# Fitting a helical minibinder to HxlR

The surface in question belongs to HxlR, an HTH-type transcriptional activator from Leptotrichia hongkongensis. It is mostly helical, with aliphatic and aromatic side chains lying among polar and charged ones. A 93-residue minibinder covers it using its first and third helices and a loop.

The target sequence: MENRITIEKYIQNQAISEIEDNCLKSTQDFLKLLSSKWTINILYVLNKNSIKRFGELKKEIPGITSVMLSSTLRKLEKFDVISRKQFNSIPPQVEYFLTKKGKKLIFIFYEIDTWLGKI

The starting binder: SSASKLFLLALLKLIKVFLQDDEPLGEQIKALDQAYENAKNQMEAYIQKKVESGDITEEELKEMKQMLKDFKNLFKKFRKVLEEELEEEEEEN

Co-folded model of the target and the binder:
Amino acid sequence: MENRITIEKYIQNQAISEIEDNCLKSTQDFLKLLSSKWTINILYVLNKNSIKRFGELKKEIPGITSVMLSSTLRKLEKFDVISRKQFNSIPPQVEYFLTKKGKKLIFIFYEIDTWLGKI
Amino acid sequence: SSASKLFLLALLKLIKVFLQDDEPLGEQIKALDQAYENAKNQMEAYIQKKVESGDITEEELKEMKQMLKDFKNLFKKFRKVLEEELEEEEEEN
Repeated sequence: MENRITIEKYIQNQAISEIEDNCLKSTQDFLKLLSSKWTINILYVLNKNSIKRFGELKKEIPGITSVMLSSTLRKLEKFDVISRKQFNSIPPQVEYFLTKKGKKLIFIFYEIDTWLGKI
Repeated sequence: SSASKLFLLALLKLIKVFLQDDEPLGEQIKALDQAYENAKNQMEAYIQKKVESGDITEEELKEMKQMLKDFKNLFKKFRKVLEEELEEEEEEN
């Protein structure tokens, strides 16, 4: 968890507001996703494949509140980074899964972190 | 620095192409190659301009060349992922 703050700092220090092209809004939204420390942690936990439920995710991520987890999962779902599946059990169960895009995003975080560690 | 901002912008464009999922993999790989070539040419032109003006130390030149090498290595890793996906898709057909 603590080792991912360098990526957040790097993005924040680059004065993102100076980016001026036709994809500015989608680029800003993507940078916000990359700069959230909860994003990396949620993706890492989901990548283990044994942890799929809200309560399990919350337990594995120190310091996250239910509100923070819920709002971050909604953003990740909106970007098609995760998918949400509801089962007809009693009580009803909701499970979260990485999409192909989500797995690629984990790969990106790993490669960028490796690159930043060399500097 | 201006070099660091140029590099970040290039990296973000490469990442955007890599995450794209609304085109065939063959077209996505071509787009990735083009994004890399465009960014490489911009970085090389920036370096050449700094060398010609004499407004660069030997240490700064070494750092910029290392950034270009790191960018190439990242591109190769992204490209390899897409190539493997294309091979898997072709094997299923």

All structures and binding effects described here are computed, and none has been measured. Each variant is built on the best design so far and compared with it.

## Where helices 1 and 3 meet the target

What happens when L9F and V81I enlarge two binder side chains, which rest on the target's I19 and F107 respectively? The pair is predicted to diminish binding and is dropped. Both new residues keep the same partners, so the added bulk seems to buy nothing, though neither can be blamed individually.

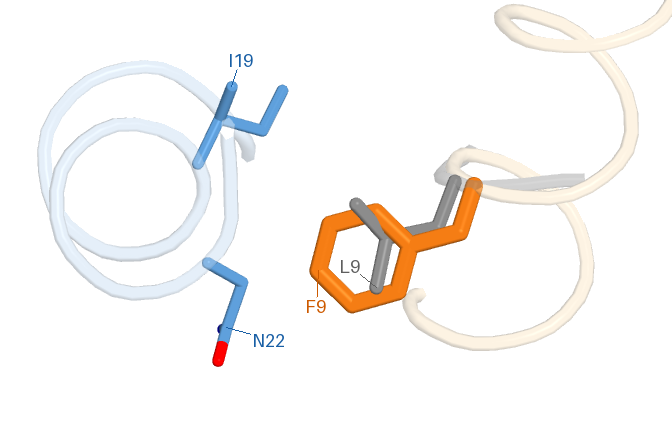
L9F beside target I19 and N22, with the old side chain in gray, the new one in orange and target residues in blue. Only one of the repeated predictions is pictured each time, with dashes for its possible hydrogen bonds; the text follows the consensus of the predictions, so the two can differ.

Binder L74, on helix 3, lies against target E111, so how does L74F fare? The calculation strongly disfavors it. No reliable bound arrangement emerges, so crowding by the rigid ring is only a guess at the cause.

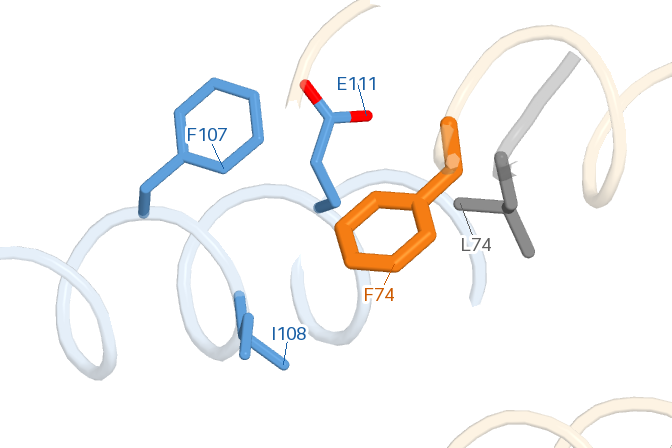
L74F with target F107, I108 and E111.

What about F7I with L11K, where the original helix 1 residues touch target W115 and I112 respectively? This variant is predicted to destabilize the complex severely, and the starting design stays. The binder can no longer be placed with confidence. Losing an aromatic contact could be costly, as could putting a charge against isoleucine, and the variant does not separate the two.

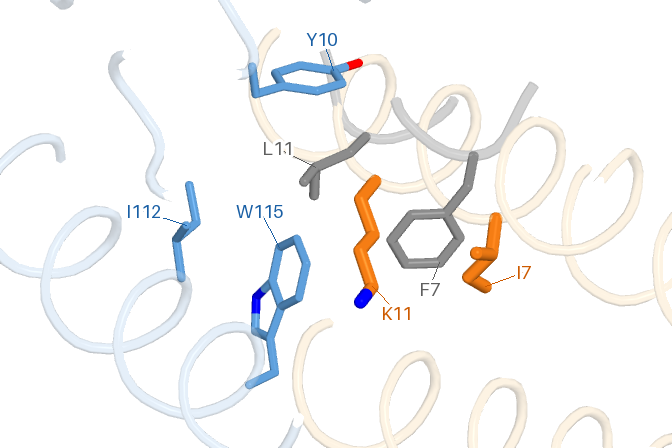
F7I and L11K with target Y10, I112 and W115.

Binder I15 sits against target F30 and I108. What does I15M do there? It is predicted to boost binding and is carried forward. Methionine keeps both partners, while binder K16 gains a hydrogen bond to target T27 and binder D21 loses its salt bridge to target K101. A flexible, unbranched chain may settle more easily here, but the contacts alone do not explain the gain.

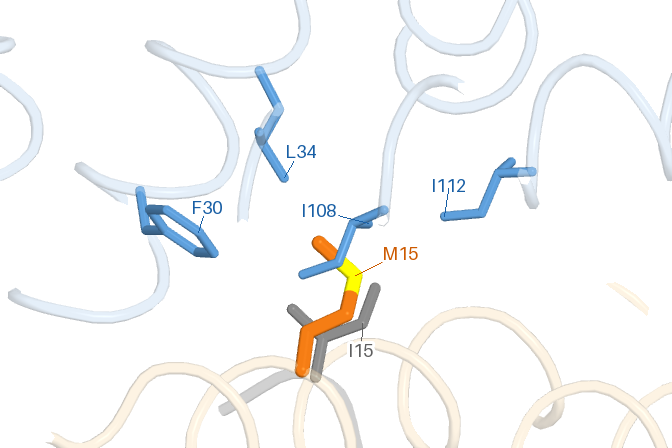
I15M among target F30, L34, I108 and I112.

## The patch around target Y10 and Q14

How does L8F perform, given that the binder's leucine now touches target Y10, I11 and Q14? It outperforms the best design so far in silico and joins I15M. The ring keeps those neighbors and also reaches target I19 and L31, probably filling space that leucine leaves open. Elsewhere, binder S4 gains a hydrogen bond to target Q14, and binder M15 loses touch with target F30.

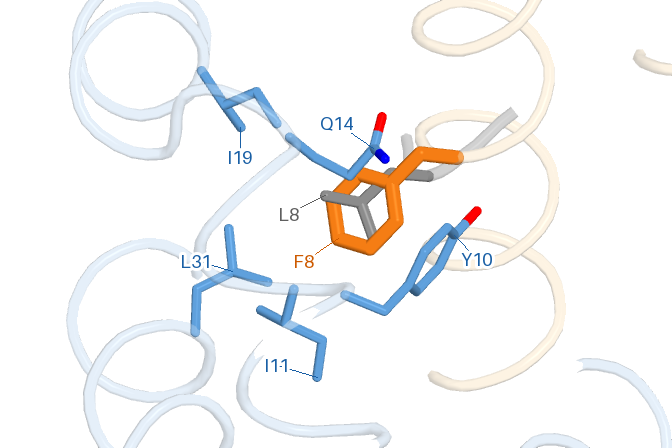
L8F with target Y10, I11, Q14, I19 and L31.

And if F8K replaces that ring, while L82A trims a helix 3 leucine that only grazes target K104? The combination is expected to hurt badly and is not kept. No dependable binding geometry is found. Lysine in a largely nonpolar patch is a plausible cause, but L82A may contribute too.

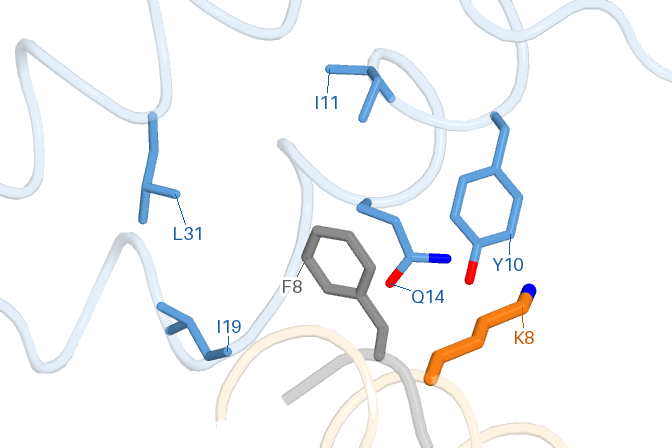
F8K with target Y10, I11, Q14, I19 and L31.

## The end of helix 1 and the adjoining loop

Binder D21, in the loop, sits close to the like-charged target D80. What comes of D21S? It is predicted to diminish binding sharply, so aspartate stays. Serine hardly reaches D80, the binder shifts, and its K16 loses the hydrogen bond to target T27. Perhaps aspartate helps shape the loop, a role that could outweigh any repulsion.

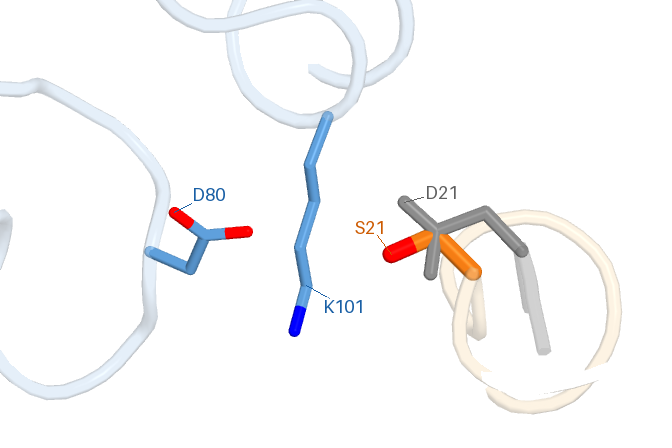
D21S near target D80 and K101.

Does reversing a charge with K16E matter, where the binder's lysine hydrogen-bonds to target T27? Predicted binding is about the same, and the substitution is left behind. Glutamate also bonds to T27 and leans on target F30, while binder S4 and L9 lose their contacts with target Q14 and I19. The sign of the charge appears to matter little here.

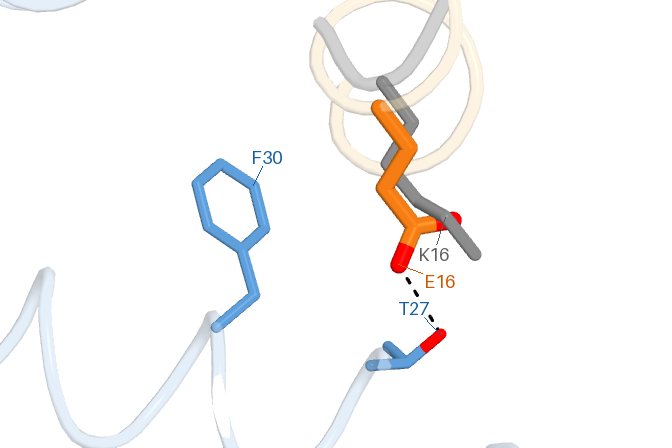
K16E with target T27 and F30.

Binder L19 nestles among target F30, K101, K104, L105 and I108, so what does L19F change? The calculation shows no clear preference, and leucine remains. The ring trades K104 for target L33 and V81. Binder M15 gains target F30 and I112, and binder F8 gains W115, but links to target Q14 and E18 disappear. Gains and losses may simply cancel.

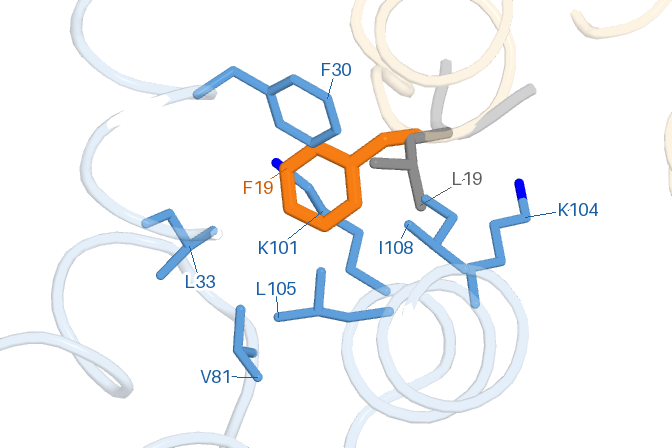
L19F among target F30, L33, V81, K101, K104, L105 and I108.

What if F18Y adds a hydroxyl to the binder ring that lies on target K104, F107 and I108? The variant comes out about level in silico and is not adopted. Tyrosine gives up F107, which binder K77 picks up, and makes a backbone hydrogen bond with K104. This looks like a rearrangement of contacts with little net benefit.

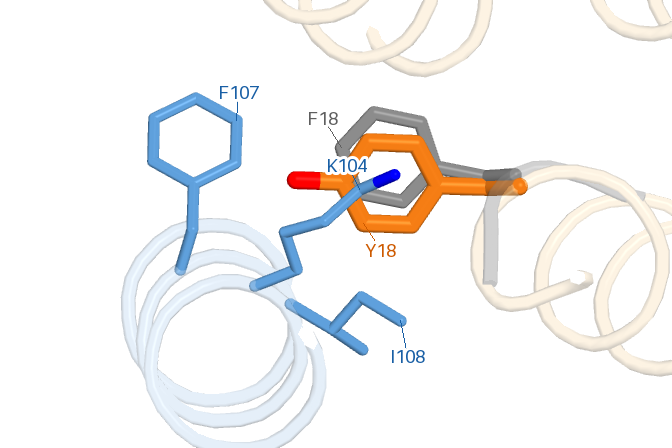
F18Y with target K104, F107 and I108.

What about K16M together with L19F, replacing both the lysine bonded to target T27 and the leucine beside target F30 and L105? The pair is predicted to stabilize the complex, and both are carried forward. Binder M16 lies along target S26, T27 and F30, binder F19 meets target F30, L33, V81, K101 and L105, and binder M15 adds target F30, L34 and I112.

The likely benefit is a more continuous nonpolar cover over F30. Since L19F alone changes little, K16M appears necessary for the gain, but whether it would suffice without the ring is untested.

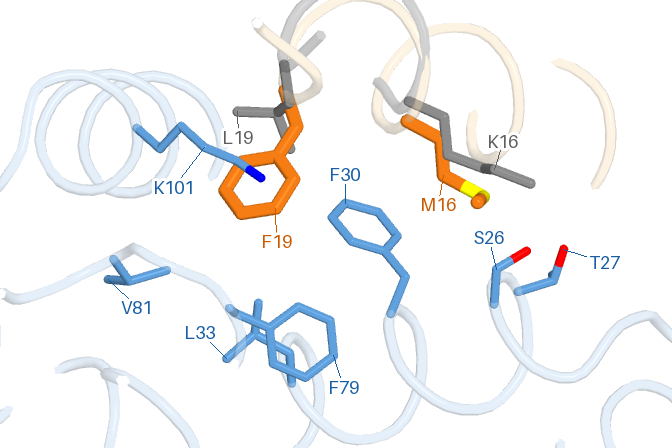
K16M and L19F with target S26, T27, F30, L33, F79, V81 and K101.

## Facing target T27, F30 and L31

Binder L12 now contacts target T27, F30 and L31. How does the site respond to L12F? The variant underperforms in silico, so leucine is retained. The ring additionally reaches target I19 and L34, but binder F18 loses a backbone hydrogen bond with target K104, and binder F19 parts from target L33. Extra bulk here may lever the end of the helix out of place.

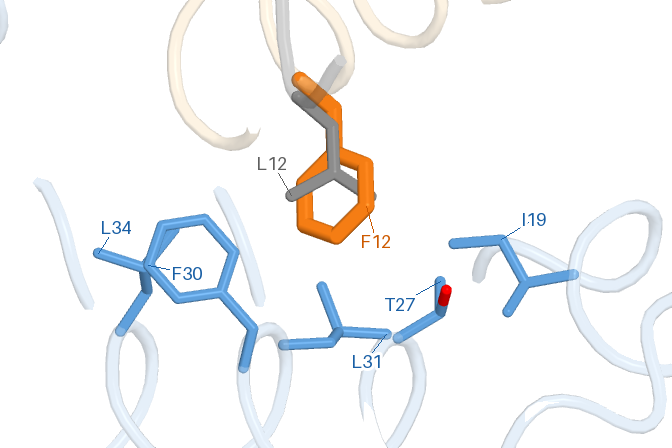
L12F with target I19, T27, F30, L31 and L34.

What follows from M16E, at the methionine covering target S26, T27 and F30, combined with M67L, at a helix 3 position with no lasting target contact? The pair is expected neither to help nor to hurt, and both methionines stay. Glutamate hydrogen-bonds to T27 and still rests on T27 and F30, leucine just brushes target W115, and binder F18 loses its backbone bond to target K104. The new polar contact may offset what is lost, though the two substitutions cannot be judged separately.

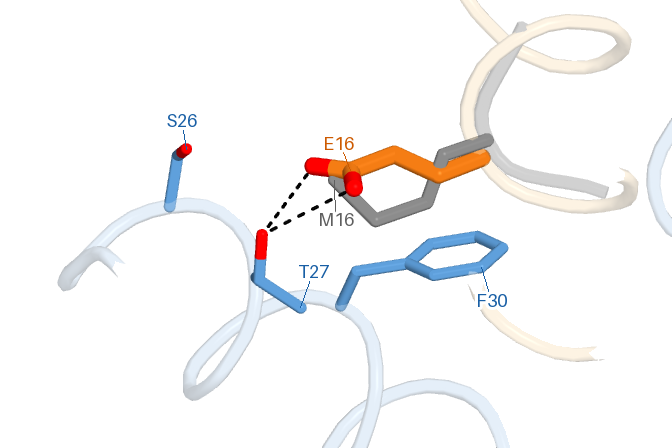
M16E with target S26, T27 and F30.

Back at the binder leucine facing target T27, F30 and L31, what does L12N do? It is heavily disfavored by the calculation and discarded. Asparagine only skims target Y10, Q14 and L31, and binder F8 loses its hold on target I11, Q14 and L31. A polar amide probably cannot replace leucine's hydrophobic packing, and the disruption seems to spread to the neighboring turn.

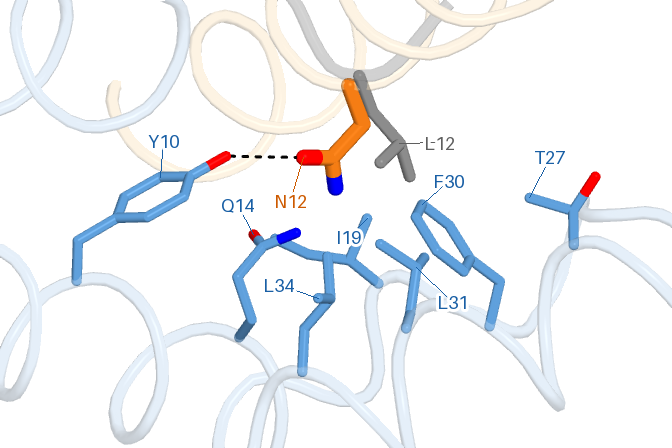
L12N with target Y10, Q14, I19, T27, F30, L31 and L34.

## Beside target E18 and I19

Does moving a side-chain branch with L9I matter, where the binder's leucine touches target I19? Predicted binding is essentially unchanged, and L9 stays. Isoleucine makes no consistent target contact, which suggests that this one contributes little.

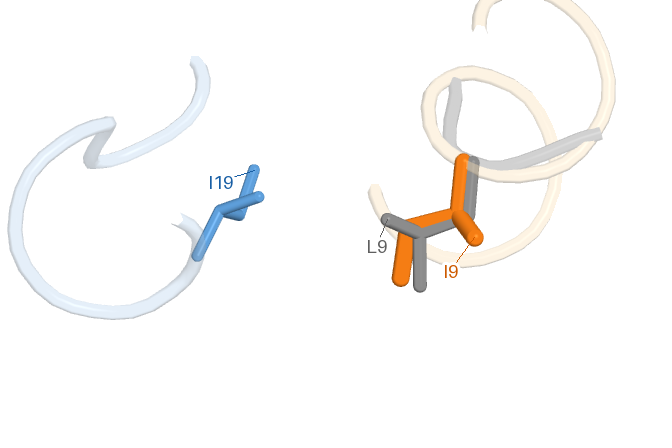
L9I beside target I19.

Binder K5 forms a salt bridge with target E18, so what is the effect of K5N? The calculation rates the two designs about equally, and lysine is kept. Asparagine hydrogen-bonds to the same glutamate, apparently an adequate replacement for the charge pair.

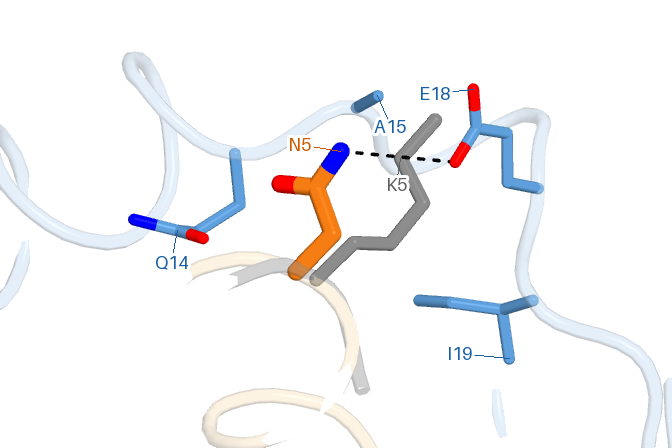
K5N with target Q14, A15, E18 and I19.

## The whole interface

The best design overall carries L8F, I15M, K16M and L19F. It far outperforms the starting design in silico, and its interface is predicted with confidence.

Its sequence: SSASKLFFLALLKLMMVFFQDDEPLGEQIKALDQAYENAKNQMEAYIQKKVESGDITEEELKEMKQMLKDFKNLFKKFRKVLEEELEEEEEEN

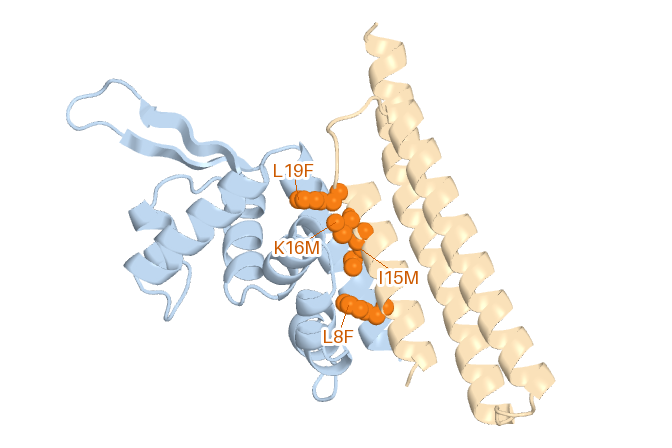
The final complex, with the target in pale blue, the binder in pale orange and side chains that differ from the start as orange spheres.

The predictions favor a binder whose first helix presents a closely fitted hydrophobic face. That means phenylalanine at position 8, spanning target Y10 to L31, leucine at 12, and methionine at 15 against target F30 and I108. Methionine at 16, paired with phenylalanine at 19, extends the cover over F30, although glutamate at 16 is tolerated alongside M67L. Binder F7, L11 and F18 complete this face, while helix 3 lays D70, L74, K77, F78 and V81 along the target stretch from F107 to W115.

Binder positions 5, 9 and 18 have some latitude, accepting asparagine, isoleucine and tyrosine respectively. The calculations argue against phenylalanine at 12 or 74, asparagine at 12, and serine in place of the loop's D21. Lysine at 8 or 11 also looks risky, though each appears only with a second substitution. On this surface, a larger side chain is favored only in particular places, and touching more of the target does not by itself improve predicted binding.